How does a small helical protein hold on to a surface where acidic side chains lie beside nonpolar patches and exposed loop backbone? Covering a charged or polar group strips away its water, a cost that a suitable partner must repay. That is the problem posed by this site on an archease domain-containing protein.

Target sequence: MVGDTGDYGQARRPDESGHRAVAQEDEVRIEAWAASREHCLAEAVAAMVECFADVSGVRPTGVGRIRLDEASDDDLLAALLDEVLYRLEEYGQVPVDVEADEAEGGLDVRLAVAGLSDVRLTGAAPVSVTWEDLRIGPGPCGWSCAVTVDG

Starting minibinder, 68 residues: LSREETQALYDRVLAKAERRWRKYRAKRGDENLPEEGNARRTAVFMTLVNANFAFKLAEAIERERRAQ

The two are predicted to dock like this:
């Protein structure tokens, strides 16, 4: 028996990525999805940045590199978002592009960054990532994550 | 909004900003921020605090207007 879609609509779904955010008073719930874990992690960073800044058309002025070796995917997501907030607060760096790659049992992340003074602020920047309801994992349509940030 | 309602919103948003500043300091463990230490960190801190306060206050005022 052959259905007319012998593969799963992976050709129509797995190469799609996206994110959304829903604000609640002092918190923002971020959701992101993508075909792979690494792309989903990158989408989560983009979603967090879009809560407070418009980076469209902004040219990066630097590159940050991060190596993450956390034992779980949830811990990888938490560590990545915490590192982005750290670099924002310490150096005024805003990621305008993110690439993450699996490497030797861990994650190599490259952040193309711009200075805080070079981006348009559009909302309150998060202070912290709420760990309790953070998750990332595979699902029927690829990878997805959800996280709450304290804004 | 009445003057009293506006003041109450302002005070609430200000109190949250103060708690956020305390959380930031606890995370950093740096007693010199933002006034005395690193000029870059001070400028970043003031930019973030001021923008966050302004956006949160505007959101609170708008939310109250719609509720009326």
């Amino acid at each position: 028996m052959v259905g007319d879609t012998g593969d799963y609509g992976q050709a129509r779904r797995p190469d799609e990525s996206g994110h959304r955010a829903v604000a609640q008073e002092d918190e923002v719930r971020i959701e992101a999805w993508a075909a792979s874990r690494e792309h989903c992690l990158a989408e989560a960073v983009a979603a967090m940045v879009e809560c407070f800044a418009d980076v469209s058309g902004v040219r990066p002025t630097g590159v940050g590199r991060i190596r993450l070796d956390e034992a779980s995917d949830d811990d990888l997501l938490a560590a990545l978002l915490d590192e982005v907030l750290y670099r924002l607060e310490e150096y005024g760096q805003v990621p305008v592009d993110v690439e993450a790659d699996e490497a030797e049992g861990g994650l190599d992340v490259r952040l193309a960054v711009a200075g805080l003074s070079d981006v348009r602020l559009t909302g309150a920047a998060p202070v912290s990532v709420t760990w309790e309801d953070l998750r990332i994992g595979p699902g029927p349509c690829g990878w997805s994550c959800a996280v709450t940030v304290d804004g | 909004l009445s003057r009293e309602e506006t003041q109450a919103l302002y005070d609430r948003v200000l109190a949250k900003a103060e708690r956020r500043w305390r959380k930031y300091r606890a995370k950093r463990g740096d007693e010199n921020l933002p006034e005395e230490g690193n000029a870059r960190r001070t400028a970043v801190f003031m930019t973030l605090v001021n923008a966050n306060f302004a956006f949160k206050l505007a959101e609170a005022i708008e939310r109250e207007r719609r509720a009326q």

All structures and changes in binding described here come from computation, not from experiment. Each variant is made from the best design so far, called the baseline, and every mutation is in the binder.

## K16->M and F55->Y

K16 in helix 1 forms a salt bridge with target D26, and F55 in helix 2 rests on target L121, T122 and G123. After K16->M and F55->Y, does predicted binding go down?

Yes, it does, and no reliable bound arrangement emerges. Losing the charge pair may matter, but this variant cannot separate the two mutations.

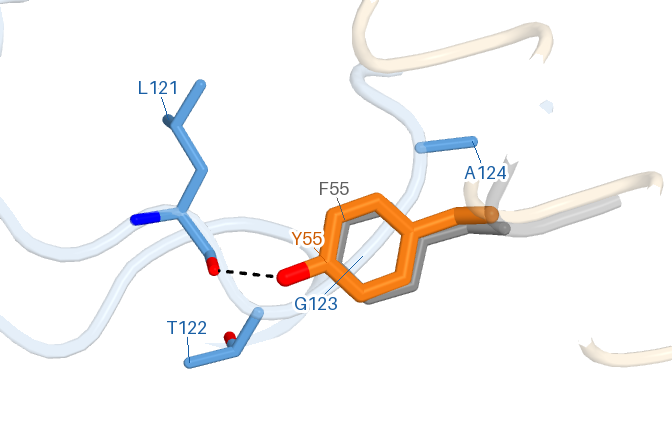
F55->Y beside target L121 to A124, with the old side chain gray, the new one orange and target residues blue. In every panel, a dashed line is a polar contact in that particular model; a bond that most other predictions lack is treated as absent in the text.

## F55->L

Would F55->L, which replaces the ring lying on target L121 to G123, hurt the binder's modelled grip?

Yes, it is predicted to weaken binding greatly. The binder cannot be placed with confidence. Leucine is also nonpolar, but its branched shape probably covers this loop less well than a flat ring.

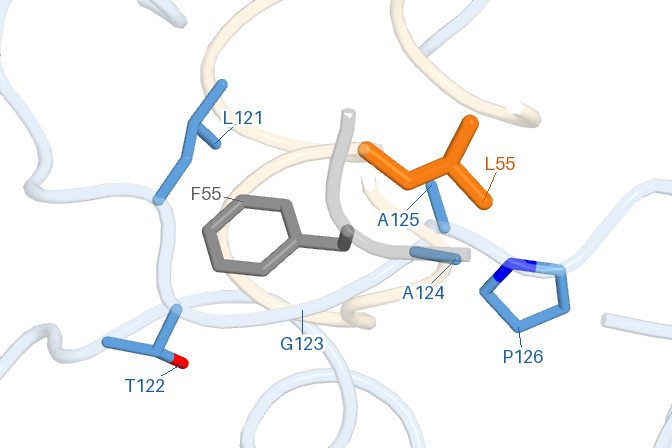
F55->L overlaid on the earlier pose, with target L121 to P126.

## K56->I

K56 in helix 2 hydrogen-bonds to the backbone of target E25 and touches target A124. How does K56->I compare with the baseline?

It is predicted to bind more weakly, and its position is uncertain. A likely reason is that isoleucine has neither lysine's reach nor its hydrogen-bonding tip.

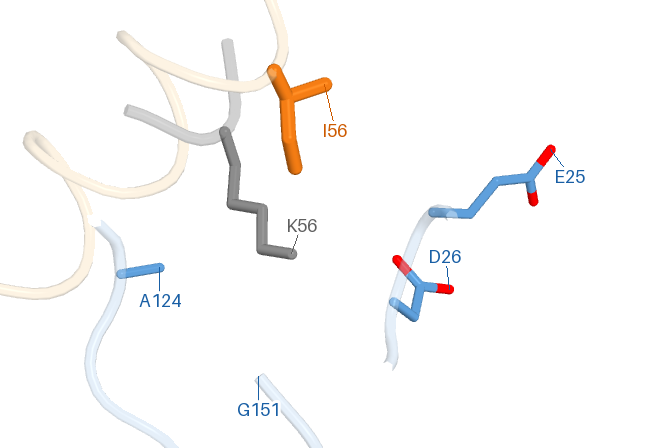
K56->I overlaid on the earlier pose, with target E25, D26, A124 and G151.

## R41->S and V44->R

In helix 2, R41 pairs with target E90, while V44 sits against target E89 and G92. Does computed binding fall after R41->S and V44->R?

Yes, it falls sharply, leaving no dependable pose. Serine cannot keep the salt bridge, and arginine may crowd the valine's space, so either or both could be responsible.

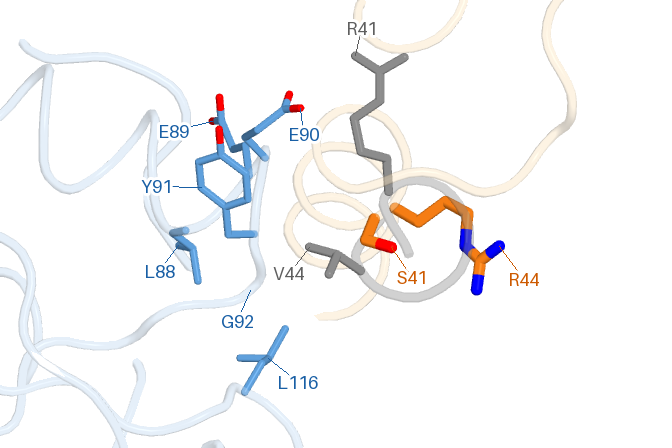
R41->S and V44->R overlaid on the earlier pose, with target L88 to G92 and L116.

## Y24->R

Y24 in helix 1 leans on target E89. Would Y24->R loosen the predicted hold?

No, it is expected to tighten it greatly, and this variant becomes the baseline. The arginine forms salt bridges with target D82 and E89, lies along L85 and Y86, and hydrogen-bonds to the V127 backbone. A long, positively charged side chain seems well suited to bridging these acids. The pose also shifts: binder K16 gains target V127, D150 and G151, while binder K23 and K27 lose their salt bridges to target D150 and E89, respectively.

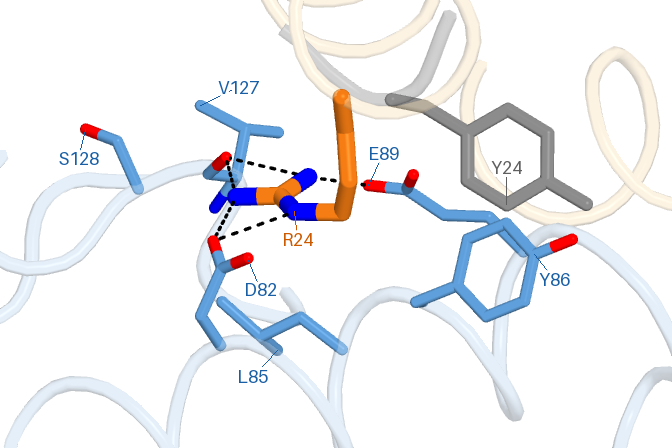
Y24->R with the old binder overlaid on the new pose, near target D82, L85, Y86, E89 and V127.

## F55->Y

F55 now covers target L121 to A124. How does F55->Y alone compare with the baseline?

Predicted binding is about the same, so F55 stays. Tyrosine touches target T122 and G123 and hydrogen-bonds to the L121 backbone, its ring apparently doing the same job. This casts suspicion on K16->M in the first variant, although the baseline differs.

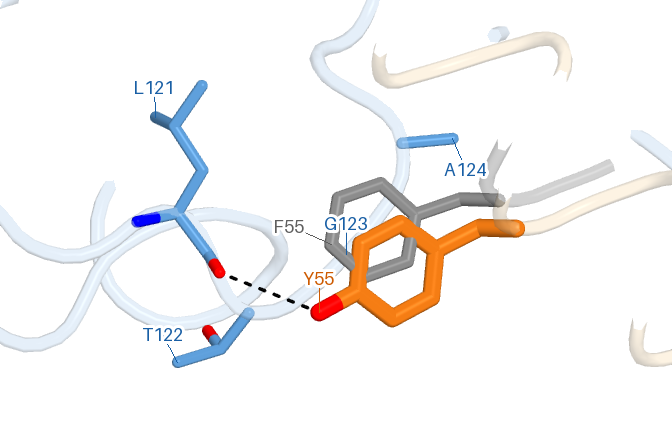
F55->Y against target L121 to A124.

## K16->E

K16 pairs with target D26 and D150, touches V127 and hydrogen-bonds to the G151 backbone. After K16->E, does modelled binding drop?

Yes, it drops. Glutamate only grazes target V127, and the two acids that attract lysine probably repel it.

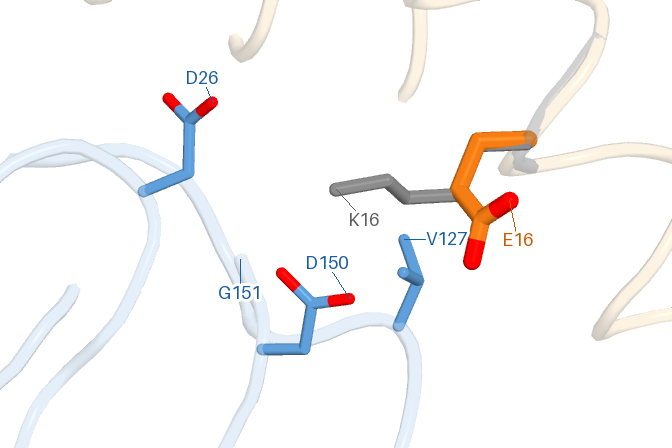
K16->E among target D26, V127, D150 and G151.

## D30->Y

D30, in the binder's loop, hydrogen-bonds to target Y86 but lies near the like charge of target E90. Would D30->Y hurt the predicted grip?

No, binding is expected to hold steady, and D30 stays. Tyrosine rests against target Y86, so relief from repulsion may simply offset the lost hydrogen bond.

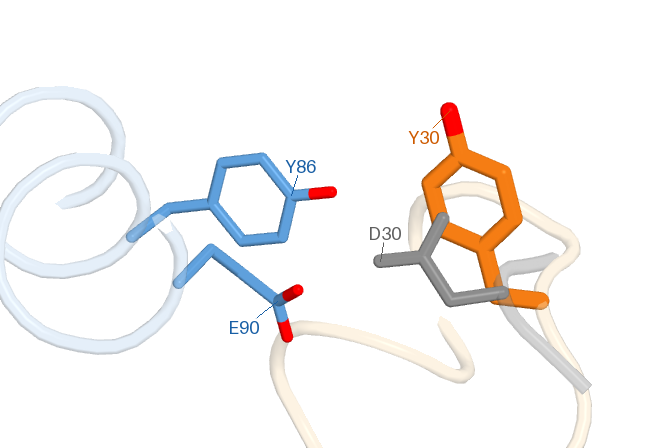
D30->Y near target Y86 and E90.

## R20->G and K27->R

In helix 1, R20 lies against target V127 and S128, and K27 pairs with target D82. How does the variant with R20->G and K27->R compare?

It is predicted to bind more tightly, and both mutations are carried forward. G20 only brushes target E89 and V127, R27 keeps the D82 salt bridge, and binder R12 gains one with target D26. Removing bulk may let the helix settle, or arginine may pair better, but neither mutation is tested alone.

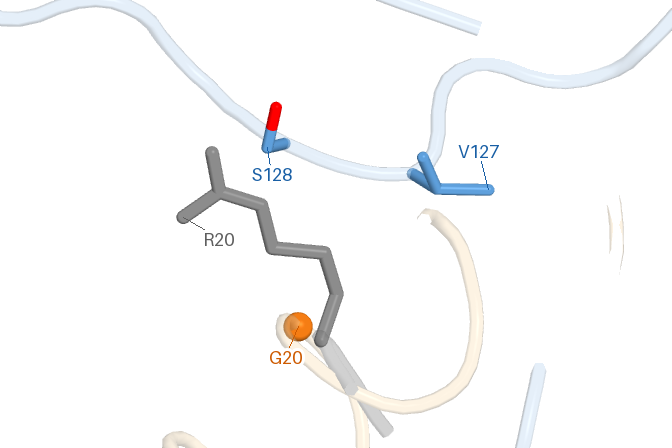
R20->G beside target V127 and S128.

## R41->K

R41 touches target E90 and Y91 and hydrogen-bonds to the latter. Does computed binding decline with R41->K?

Yes, it declines. The binder adopts a different pose, in which lysine makes no lasting target contact. Since the charge is unchanged, arginine's broad hydrogen-bonding tip is probably what counts.

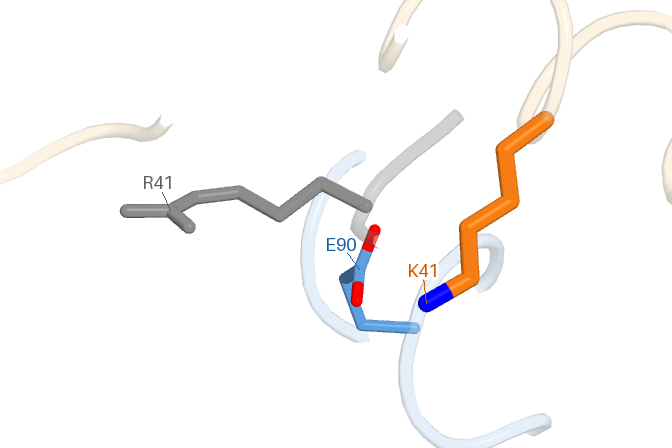
R41->K with the old binder overlaid on the new pose, near target E90.

## K16->V and N52->V

K16 bridges target D26 and D150, while N52 in helix 2 touches target A124 and hydrogen-bonds to the A125 backbone. Would K16->V with N52->V weaken the modelled hold?

Yes, the predicted loss is large, and no trustworthy pose remains. Valine's side chain can replace neither polar interaction, though each mutation's share of the loss is unknown.

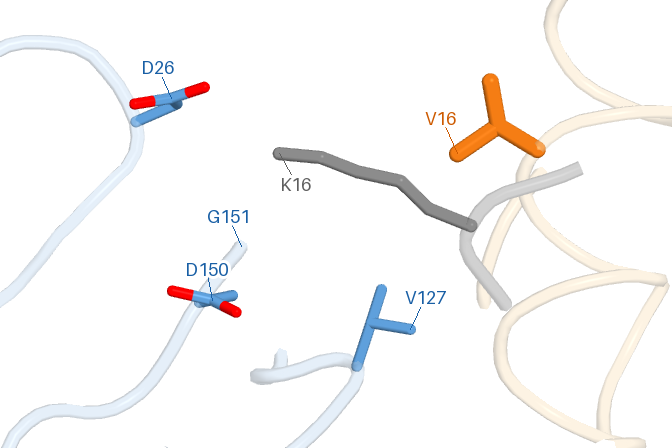
K16->V with target D26, V127, D150 and G151.

## R25->Y

R25 in helix 1 forms a salt bridge with target E90. How does R25->Y bind relative to the baseline?

It is predicted to bind more weakly. Tyrosine contacts target Y86 instead, and binder R28 loses its bridge to target D82. The new packing apparently cannot repay the lost charge pairing.

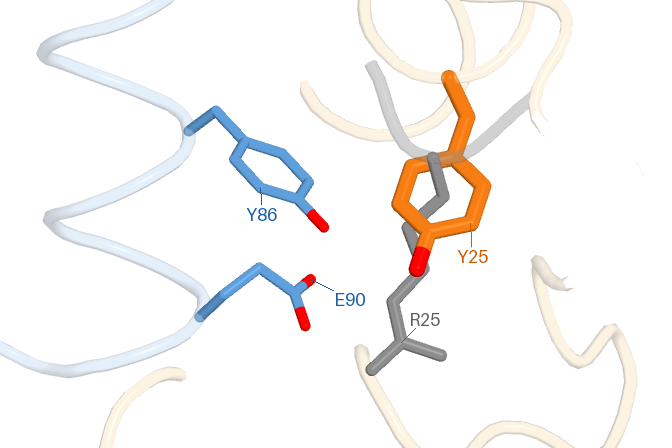
R25->Y near target Y86 and E90.

## K16->Y

K16 engages target D26, V127, D150 and G151. After K16->Y, does predicted binding go down?

Yes, it does. The ring barely reaches target V127 and G151. Every variant that removes this lysine fares worse, which suggests that the position needs positive charge more than bulk.

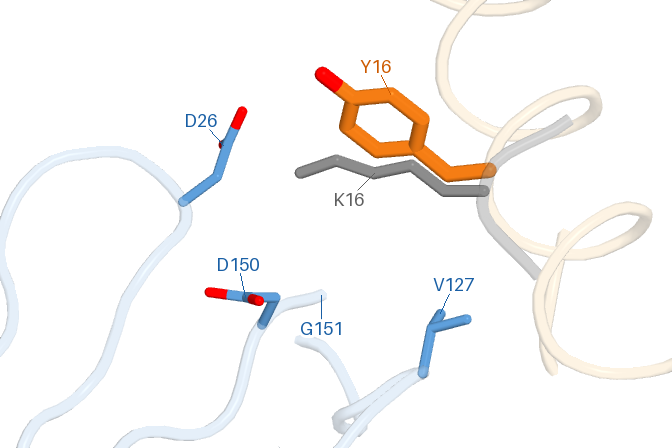
K16->Y among target D26, V127, D150 and G151.

## G37->E

G37 in helix 2 has no consistent contact with the target. Would G37->E harm the computed grip?

No, it is predicted to improve it, and E37 joins the baseline. The glutamate merely skims target Y91, and binder R12 loses its bridge to target D26, so the contacts do not explain the gain. Replacing a flexible glycine may steady the helix.

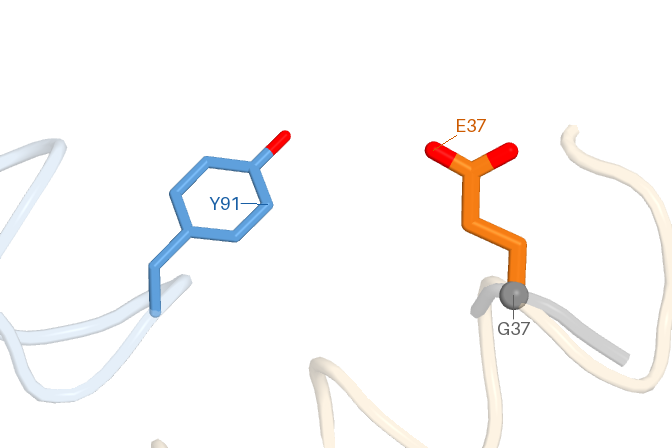
G37->E near target Y91.

## F45->V

F45 in helix 2 meets target E89 through a hydrogen bond between their backbones. How does F45->V compare with the baseline?

Its predicted binding is far weaker. V45 and its neighbor V44 now touch target E89, but the backbone bond is gone. Binder R24 also stops packing against target E89, as does binder K56 against target A124. The large ring may support the binder's shape and so position other residues.

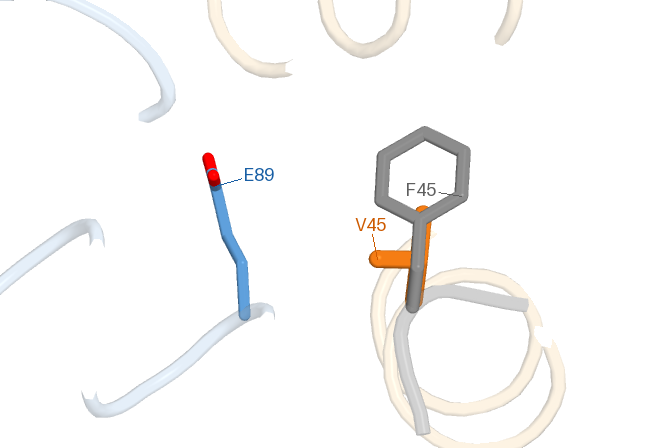
F45->V beside target E89.

## R24->V

R24 reaches target D82, L85, Y86, E89 and the V127 backbone. Does modelled binding fall after R24->V?

Yes, it falls steeply. Valine touches only target Y86, and the contacts of binder W21, R25, R40 and R41 rearrange. Like the original tyrosine, valine has no charge to offer the two acids, which probably explains why both trail arginine.

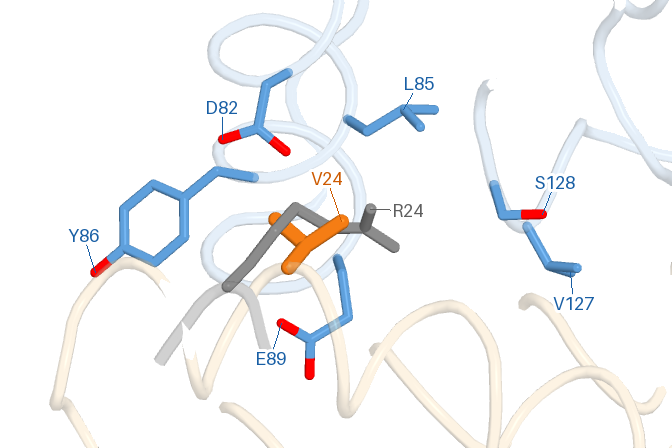
R24->V among target D82, L85, Y86, E89 and V127.

## F55->H

Would F55->H, which changes the ring covering target L121 to A124, loosen the predicted hold?

No, binding is expected to stay level, and F55 remains. Histidine covers just target G123 and A124, while binder L48 gains target A125 and binder K56 loses target A124. Even a smaller, more polar ring seems to suffice.

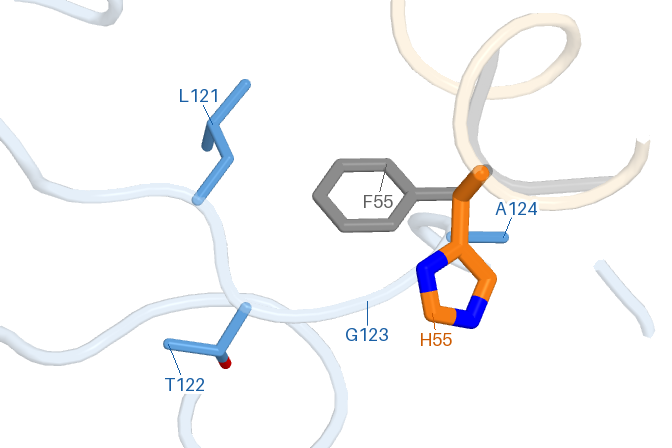
F55->H against target L121 to A124.

## R28->K

R28 in helix 1 pairs with target D82 and E83 and lies on Y86. How does R28->K compare?

It is predicted to bind much as the baseline does, so R28 stays. Lysine keeps target E83 and Y86 but gives up D82. Binder R27 gains a bridge to target E83, which may compensate.

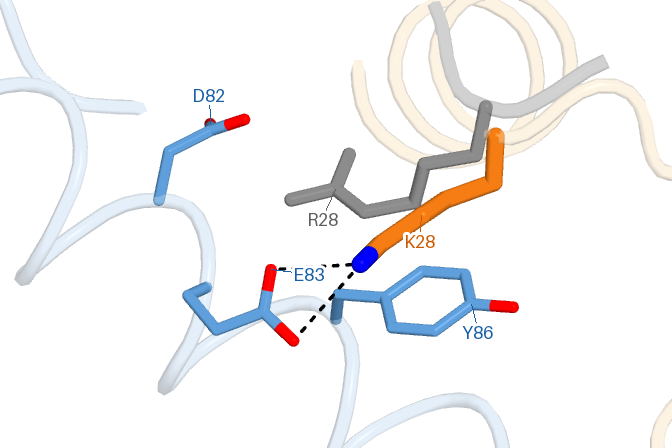
R28->K near target D82, E83 and Y86.

## What this target wants

The best design carries R20->G, Y24->R, K27->R and G37->E. It is predicted to bind far more tightly than the start, with a confidently modelled interface.

Its sequence: LSREETQALYDRVLAKAERGWRKRRARRGDENLPEEENARRTAVFMTLVNANFAFKLAEAIERERRAQ

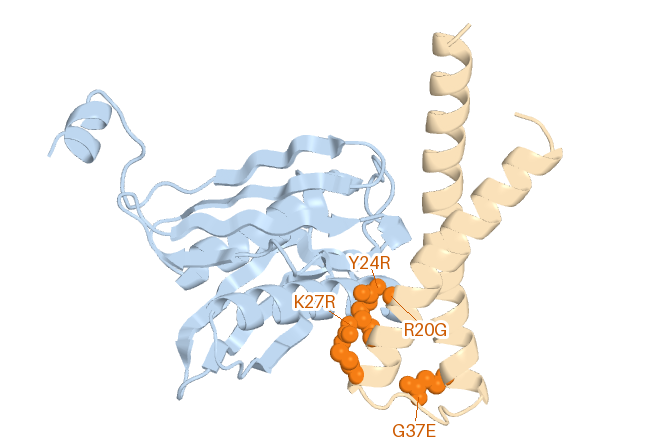
The final complex, with the target pale blue, the binder pale orange and side chains that differ from the start as orange spheres.

On helix 1, the predictions favor positive side chains facing the target's acids. Arginine at 24, between target D82 and E89, is the clearest case, joined by lysine at 16 for target D26 and D150 and arginine at 25 for target E90. Position 28 accepts lysine or arginine, while glycine at 20 and arginine at 27 are supported only as a pair.

On helix 2, they favor glutamate over glycine at 37, arginine over lysine at 41, phenylalanine over valine at 45, lysine over isoleucine at 56, and an aromatic ring at 55. Binder V44 and L48 supply nonpolar packing and N52 bonds to the target's backbone, though none is varied alone.

The predictions argue against removing or reversing the charges at 16, 24 and 25, and against trading the rings at 45 and 55 for smaller branched side chains. Even a swap that preserves charge deserves caution where the side chain's shape sets up a hydrogen bond.